# Designing a nanobody against an insect ubiquitin-like domain

The starting design is a 123-residue nanobody, set against a helix and neighbouring strand of a ubiquitin-like domain-containing protein from Neoptera.

Target sequence: MKVTVTTLSDEIFVLDVSEDLELENFKAFCEIESGLSARDILIVHEGKPLLDGGLSLKSHGVKDGDVVILQHIQSQQPDLSEFD

Starting nanobody: QVQLQESGGGLVQAGGSLRLSCTTSGLTSLIPLVSWFRQAPGEEREFVGAIRSFSGRTDYADSVKGRFTISRDNAKNTFYLQMNSLKTEDTAVYYCAALSVDYGYRSGEYGYWGQGTQVTVSS

Here is the predicted structure of the unmutated complex.
């Protein structure tokens, strides 16, 4: 199964993976390619975020040739989290 | 499920060049990263460089940057380490290693290693 991964910065890569690949492991591939921590990555497919790391891409409804969007979910560093 | 085999090691004069090969087999589509390491006698294993399987982006240790180049031949399932301007301190056993998703995404641990190939640089 080939999945095209695109970012908001227009970076594109294609992963040829098993349709049974768990989302957790797919995000690990994305971390290696992008340098973004897998904890900080949101994968979006057809406008819906994929959330269950233990489910396969197929179980999330991802099909051969599909496009997913890789989003960085820590785009705003929370300065307020330091609590003065 | 991944097999790695290094080749191309040998004896070379300082200032010379050598190309190492890392041939991969098995479930290579699960390997997002291939790295080269080296270990001199009595020392800890040292990172040399890495290549990302799908983007081709490379990273190198400062000690080899500008002298060593990592490349890939997808048709041969082979990764190369081109070593130029060799120095006696480059003498080591060189290993290729593969990062597999079999260990999950939160581990930086390489799951597969070759047996190593000796590089000896004489002055």
């Amino acid at each position: 199964m080939k999945v095209t991964v695109t970012t908001l910065s227009d970076e594109i890569f294609v992963l040829d993976v098993s349709e049974d690949l768990e989302l957790e492991n797919f995000k690990a591939f994305c971390e290696i390619e992008s340098g973004l921590s897998a904890r900080d990555i949101l994968i979006v497919h057809e406008g819906k975020p994929l959330l269950d790391g233990g489910l396969s891409l197929k179980s999330h409804g991802v099909k051969d040739g599909d496009v997913v969007i890789l989003q960085h979910i820590q785009s705003q560093q929370p300065d307020l989290s330091e609590f003065d | 499920q991944v097999q790695l085999q290094e080749s191309g090691g040998g004896l070379v004069q300082a200032g010379g060049s050598l190309r190492l090969s890392c041939t991969t087999s098995g479930l290579t589509s699960l390997i997002p990263l291939v790295s080269w390491f080296r270990q001199a006698p009595g020392e800890e294993r040292e990172f040399v460089g890495a290549i990302r399987s799908f983007s081709g982006r490379t990273d190198y240790a400062d000690s080899v940057k500008g002298r060593f180049t990592i490349s890939r031949d997808n048709a041969k399932n082979t990764f190369y380490l081109q070593m130029n301007s060799l120095k006696t301190e480059d003498t080591a056993v060189y290993y290729c290693a593969a990062l597999s998703v079999d260990y999950g995404y939160r581990s930086g641990e390489y799951g597969y290693w070759g047996q190593g190939t000796q590089v000896t640089v004489s002055s």

Numbering runs sequentially along each chain, with no antibody scheme. All structures and binding outcomes here come from computational prediction, not from measurement.

All three binding loops meet the target. In CDR1, Pro32 lies on target Phe29 and Ile32, and Leu33 also touches Ile32. In CDR2, Arg52 hydrogen-bonds to the backbone of target Ile32, Phe54 covers Leu15 and Phe29, and Ser55 hydrogen-bonds to Glu33. In CDR3, Leu99, Val101 and Tyr105 rest along the helix. Each variant is built from the current lead, the best design so far, and compared with it.

## 1. S29Y

What happens when a small CDR1 serine becomes a tyrosine?

Result: Predicted binding is essentially unchanged, and the starting design remains the current lead. Ser29 only grazes target Asp16 and Phe29, and the tyrosine only grazes Phe29. The ring seems to find little to rest on.

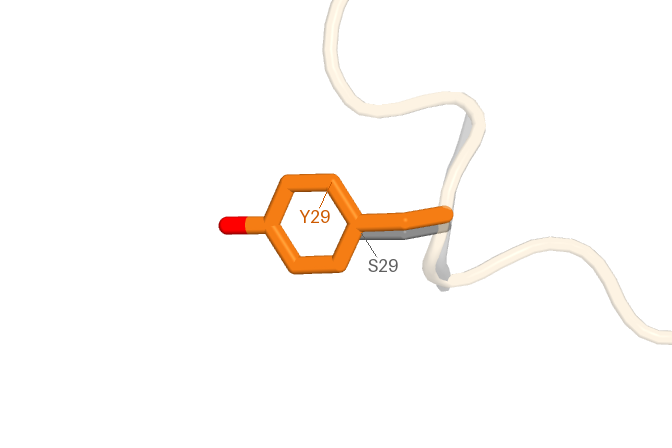
S29Y, with the old binder laid onto the new pose: the old side chain is gray, the new one orange, and no target residue (blue in these close-ups) is near enough to draw. Each close-up shows one of several predicted models, with close polar atoms joined by dashes; the text counts only contacts that most of the models share.

## 2. P32A/F54G/Y105V

How does a smaller side chain in each loop fare?

Result: Predicted binding is improved, and all three edits are carried forward. Ala32 keeps the proline's contacts with target Phe29 and Ile32. Gly54 gives up the ring's packing but retains a backbone hydrogen bond to target Glu33, while Val105 touches Ile32 as well as Ala28. Less bulk may let the loops settle better, though this variant cannot apportion the credit.

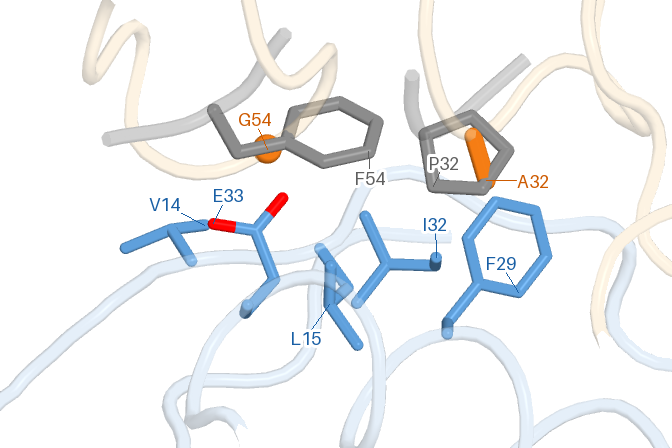
F54G and P32A beside target Leu15, Phe29, Ile32 and Glu33.

## 3. R52N

Can asparagine stand in for the CDR2 arginine at 52?

Result: Predicted binding is sharply reduced. Arg52 lies against target Ile32 and Glu33 and hydrogen-bonds to the Ile32 backbone; with asparagine, no reliable pose emerges. Although polar, asparagine probably lacks the reach, and it offers no positive charge to the nearby glutamate.

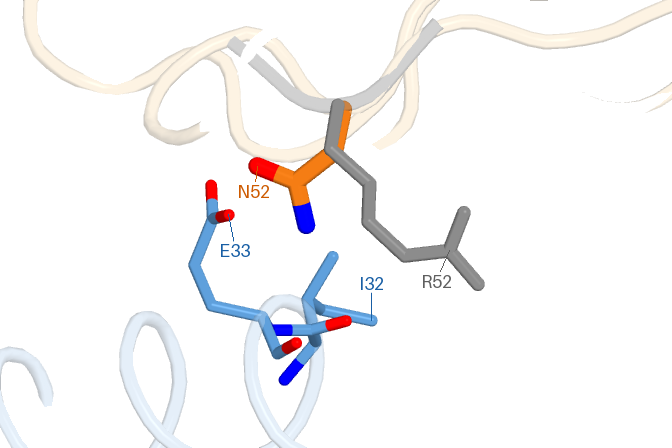
R52N laid onto the earlier design's pose, with target Ile32 and Glu33.

## 4. R52L

What about a hydrophobic leucine at the same position?

Result: Predicted binding is reduced, and the pose is again uncertain. Leucine could mimic the arginine's hydrocarbon stem against target Ile32, but its side chain cannot donate a hydrogen bond. Packing alone appears insufficient, so Arg52 stays.

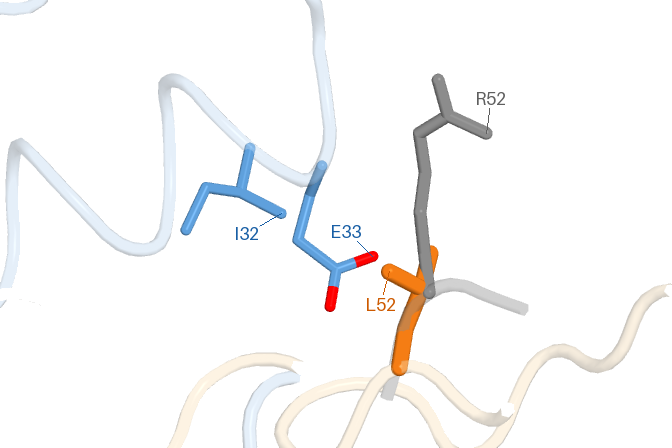
R52L near target Ile32 and Glu33.

## 5. A32P

What does restoring the CDR1 proline do?

Result: The edit reduces predicted binding. Ala32 sits on target Phe29 and Ile32, whereas the proline variant has no dependable pose. Proline reaches both residues in the starting design, so its rigid backbone may simply suit the edited loops less well.

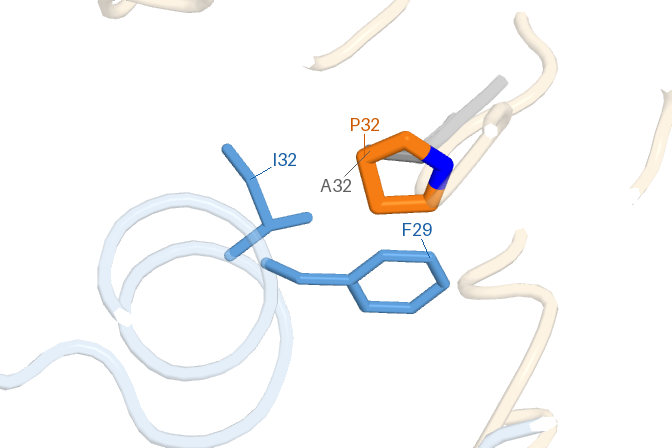
A32P near target Phe29 and Ile32.

## 6. S55Y

How does CDR2 respond to tyrosine at 55?

Result: Predicted binding is greatly reduced. Ser55 hydrogen-bonds to target Glu33 through both backbone and side chain, and the tyrosine variant cannot be placed with confidence. Tyrosine also carries a hydroxyl, but probably holds it too far out to make the same bond.

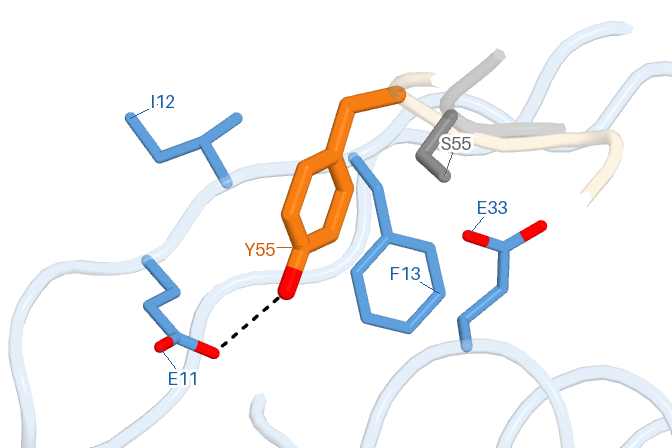
S55Y with target Glu11, Ile12, Phe13 and Glu33.

## 7. S53T

What comes of adding a methyl group at CDR2 position 53?

Result: Predicted binding is improved, giving a new current lead. Thr53 itself only skims target Asp16 and Phe29, much as serine skims Phe29 and Glu33. Nearby, however, Gly54 trades its bond to target Glu33 for a backbone-to-backbone hydrogen bond with Asp16 on the strand. Leu99 gains target Ile32 and Val105 gains Glu31, while Ala32 loses Ile32. The branched threonine may work by reshaping the loop.

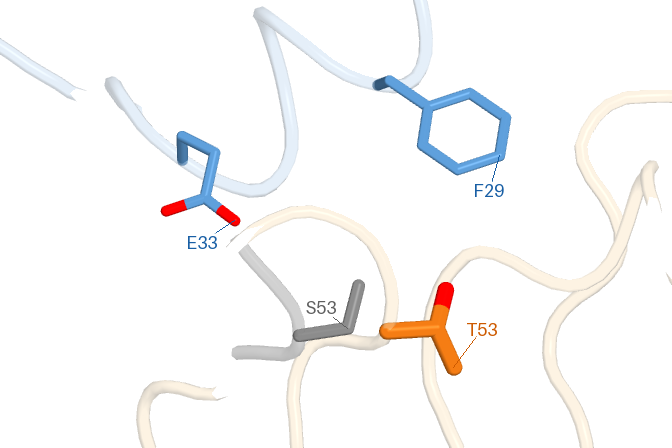
S53T near target Phe29 and Glu33.

## 8. T53Y/G54M/R57K

What follows from enlarging two CDR2 residues and exchanging arginine for lysine?

Result: Predicted binding is reduced. Tyr53 hardly reaches the target. Met54 covers target Leu15, Phe29 and Glu33, as the original phenylalanine does, but the backbone bond shifts from Asp16 back to Glu33. Lys57 fails to keep the arginine's salt bridge to target Glu33. The added packing may not repay these lost polar contacts.

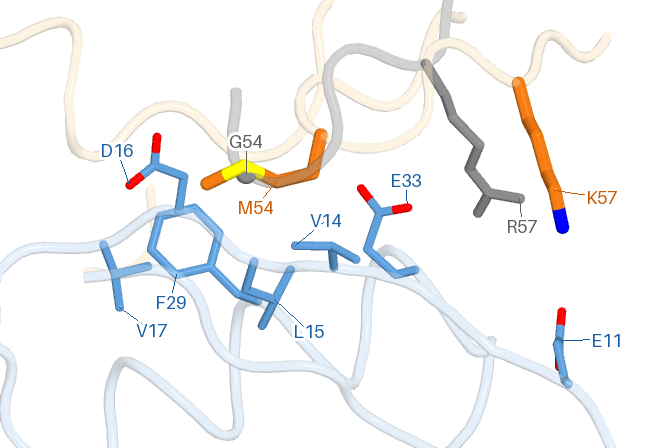
G54M and R57K with target Leu15, Asp16, Phe29 and Glu33.

## 9. S29T/G54I/S55D

How do threonine in CDR1 and an isoleucine–aspartate pair in CDR2 perform?

Result: Predicted binding is heavily reduced, with no trustworthy pose. Ser29 has only glancing contacts to lose, but Gly54 bonds to target Asp16 and Ser55 to Glu33. Isoleucine may restrict the backbone, and aspartate would bring a negative charge toward a glutamate. Neither explanation is tested separately.

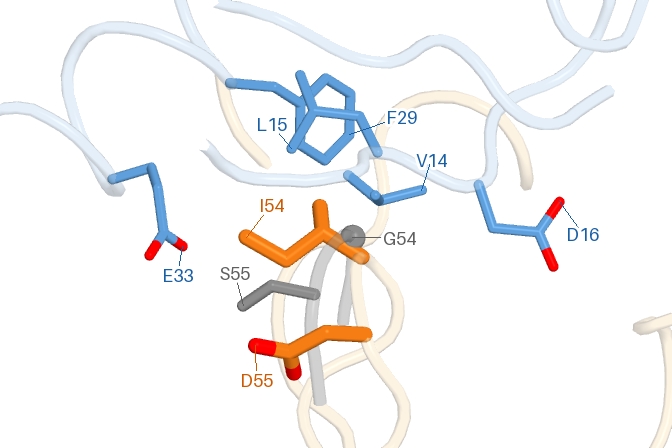
G54I and S55D near target Leu15, Asp16, Phe29 and Glu33.

## 10. L30F/L99W/R106Y

What do three new aromatic rings in CDR1 and CDR3 bring?

Result: Together they reduce predicted binding. Phe30 rests on target Asn25, which leucine only brushes, and Trp99 keeps the contact with Ile32. Tyr106 loses the arginine's salt bridge to target Glu24 and finds no steady partner, while Val105 leaves Glu31. The rings seem to add too little to offset those losses.

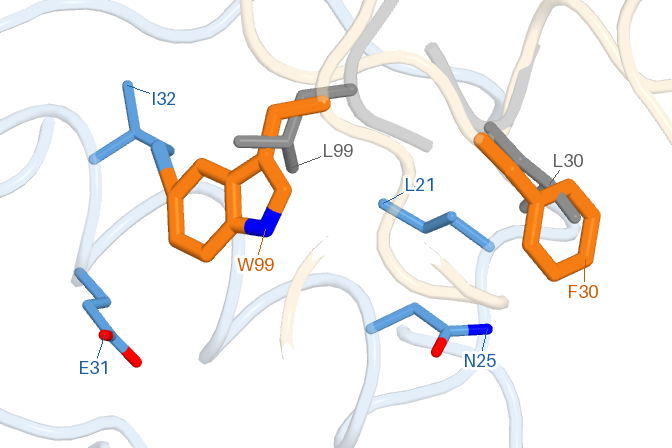
L99W and L30F with target Leu21, Asn25, Glu31 and Ile32.

## 11. S29Y/A32L

What if tyrosine at 29 is paired with leucine at 32?

Result: Predicted binding is greatly improved, and both edits join the current lead. Tyr29 now lies on target Ser18 and Leu21, which serine merely skims. Leu32 spans target Ala28, Phe29 and Ile32, a hydrophobic patch where alanine reaches only Phe29. Leu30 gains target Asn25 and Arg52 forms a salt bridge to Glu33, although Leu99 and Val101 lose some packing. Since S29Y alone is neutral in the starting design, any benefit from it probably depends on its surroundings.

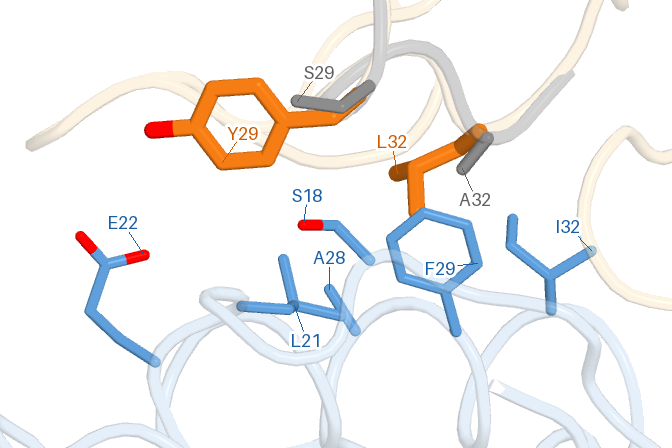
A32L and S29Y with target Ser18, Leu21, Ala28, Phe29 and Ile32.

## 12. L32V/S55G/Y103F

What is the effect of trimming one side chain in each loop?

Result: Predicted binding is severely reduced, and no convincing pose remains. Valine has less reach than Leu32 across the target helix, and glycine lacks the Ser55 hydroxyl for target Glu33. Either could matter more than the edit to Tyr103, which has no stable contact.

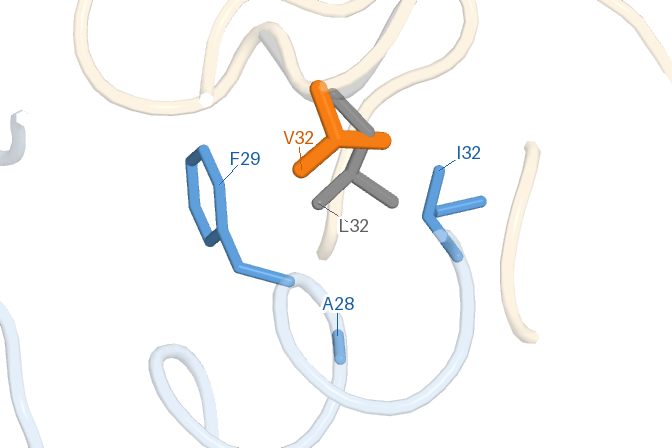
L32V laid onto the earlier design's pose, with target Ala28, Phe29 and Ile32.

## 13. L99F/S107N

How do two larger CDR3 residues compare?

Result: Predicted binding is reduced. Leu99 just brushes target Ile32, phenylalanine makes no lasting contact, and neither residue at 107 engages the target. These contacts do little to explain the decline.

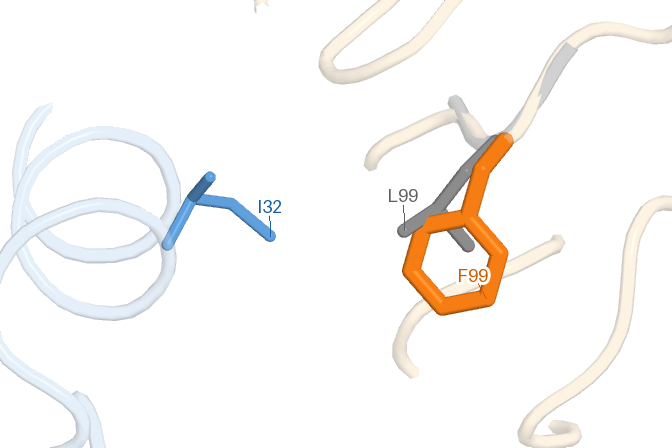
L99F near target Ile32.

## 14. Y29R/I31N/L32G

What happens when CDR1 takes arginine, asparagine and glycine?

Result: Predicted binding is steeply reduced, leaving the pose unresolved. The edits remove the ring that lies on target Ser18 and Leu21, the leucine that covers the helix, and an isoleucine that grazes Phe29. The replacements probably offer too little hydrophobic surface.

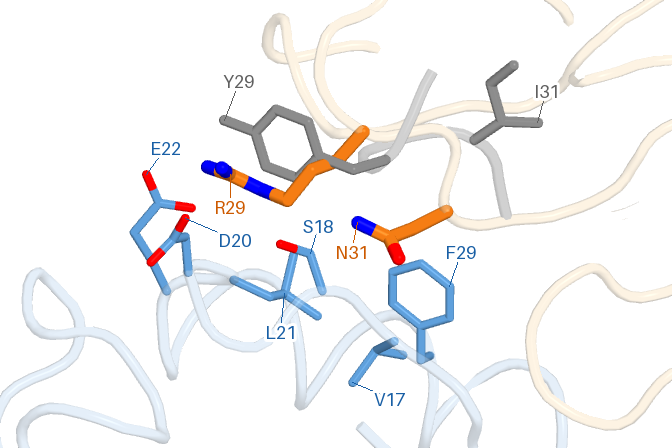
Y29R and I31N laid onto the earlier design's pose, with target Ser18, Leu21, Glu22 and Phe29.

## 15. I31W

What does tryptophan do at CDR1 position 31?

Result: This single edit strongly reduces predicted binding, and no reliable pose is found. Ile31 has only a faint contact with target Phe29, so lost packing hardly explains it. The large ring may disturb the loop that presents Tyr29 and Leu32.

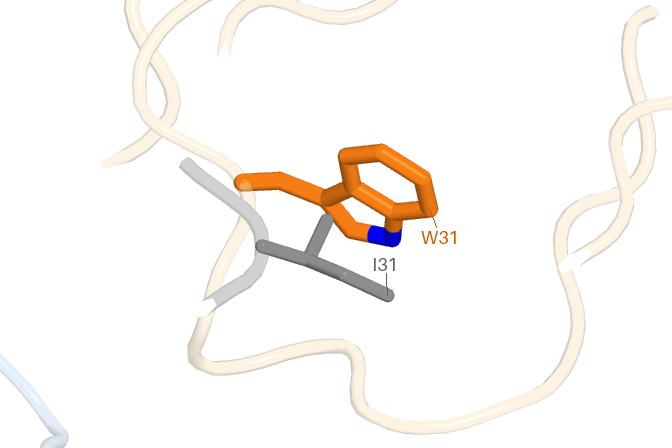
I31W, with no target residue near enough to draw.

## 16. R52K/G54E

How does CDR2 fare with lysine at 52 and glutamate at 54?

Result: Predicted binding is much reduced, and the nanobody adopts a different pose. Lys52 abandons the arginine's partners, target Ile32 and Glu33, to hydrogen-bond with Thr6 and the backbones of Thr7 and Ser9. Glu54 loses the bond to target Asp16 and finds no replacement. Lysine may imitate arginine poorly, or this acidic surface may repel the glutamate.

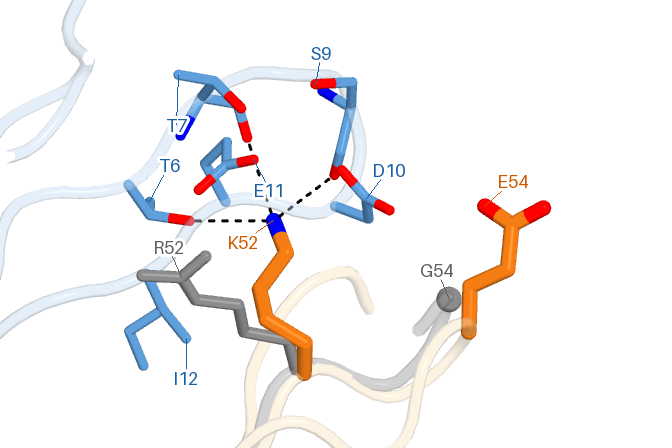
R52K and G54E, with the old binder laid onto the new pose near target Thr6, Thr7, Ser9, Asp10 and Ile12.

## 17. L99Q/Y103S/R106Y

What do glutamine, serine and tyrosine do together in CDR3?

Result: Predicted binding is improved, and the current lead takes all three. Gln99 grazes target Ile32 just as leucine does, and position 103 stays out of contact. Arg106 has no steady partner by now, so unlike in variant 10, replacing it costs no salt bridge. Tyr106 lightly touches target Glu31, Ala38 and Arg39. Such faint contacts leave the gain largely unexplained.

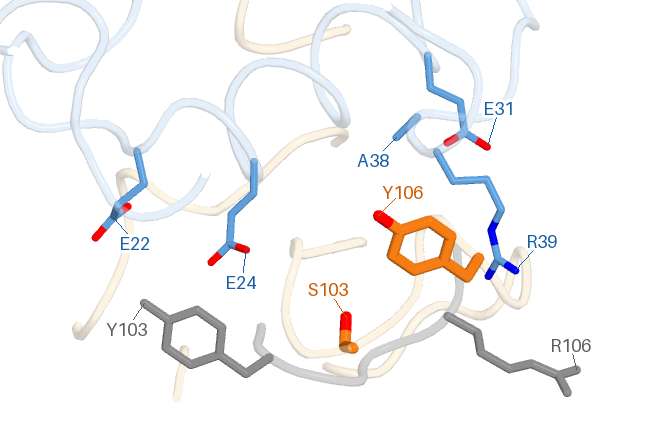
R106Y and Y103S with target Glu24, Glu31, Ala38 and Arg39.

## 18. Y29S/G54F

What if positions 29 and 54 return to their starting residues?

Result: Predicted binding is drastically reduced, with no credible pose. Serine removes the ring from target Ser18 and Leu21, while phenylalanine may disrupt the backbone pairing with Asp16. Both residues are accommodated in the starting design, which suggests that the interface has since come to rely on one or both replacements.

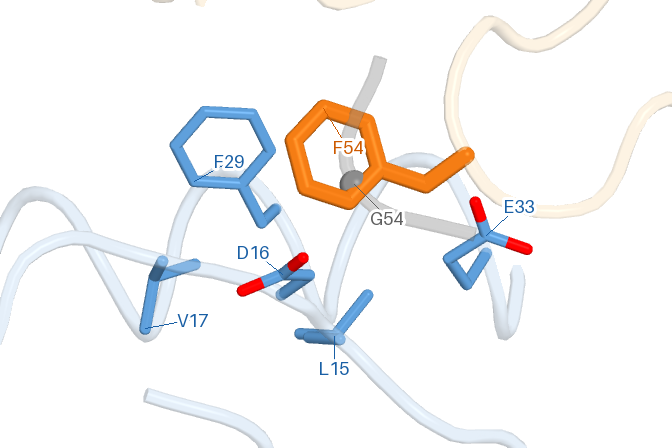
G54F with target Leu15, Asp16, Phe29 and Glu33.

## 19. S107T

What does threonine do in place of the CDR3 serine at 107?

Result: Predicted binding is improved, and the edit is kept. Neither residue holds a contact with the target. Elsewhere, Tyr29 gains a hydrogen bond to target Glu22, Leu33 meets Ile32, and Val101 meets Ala28. The effect is presumably indirect, perhaps through the shape of CDR3.

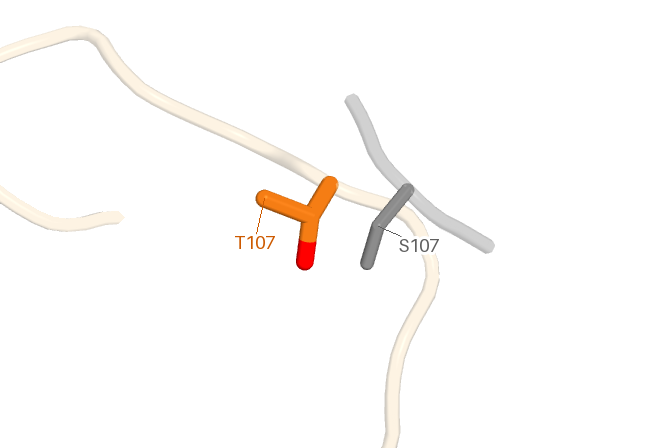
S107T, with no target residue near enough to draw.

## The resulting design

Variant 19 is the best overall, with a confidently modelled interface and predicted binding greatly improved over the start. It carries S29Y/P32L/S53T/F54G/L99Q/Y103S/Y105V/R106Y/S107T.

Final nanobody: QVQLQESGGGLVQAGGSLRLSCTTSGLTYLILLVSWFRQAPGEEREFVGAIRTGSGRTDYADSVKGRFTISRDNAKNTFYLQMNSLKTEDTAVYYCAAQSVDSGVYTGEYGYWGQGTQVTVSS

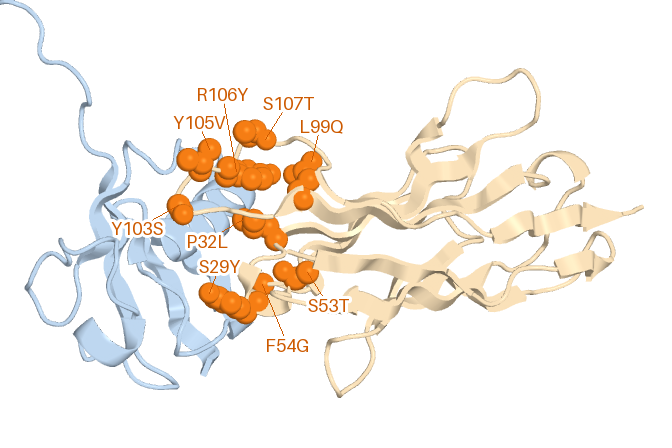
The whole final complex, with the target pale blue, the binder pale orange and side chains that differ from the start as orange spheres.

## What this target wants

The predictions favor hydrophobic cover along the target helix. Binder Leu32 lies on Ala28 and Phe29, Leu33 on Ile32, Leu30 and Val101 on Asn25, and Tyr106 on Ala28, while the Gly104 backbone hydrogen-bonds to Asn25. Beside the helix, Tyr29 offers a ring to target Ser18 and Leu21 and a hydrogen bond to Glu22.

At the acidic edge, they favor well-placed polar partners. Binder Arg52 combines packing and a backbone hydrogen bond at target Ile32 with a salt bridge to Glu33, which also accepts a hydrogen bond from the small Ser55. Gly54 pairs with the backbone of target Asp16, and framework Lys76 forms a salt bridge to its side chain. Threonines at 53 and 107 appear to help indirectly.

The predictions argue against replacing Arg52, against tryptophan at 31 or tyrosine at 55, and against returning to proline at 32. On evidence from combined edits only, they also discourage acidic residues at 54 or 55, bulk at 54, large rings at 99, and shrinking Leu32 or Tyr29.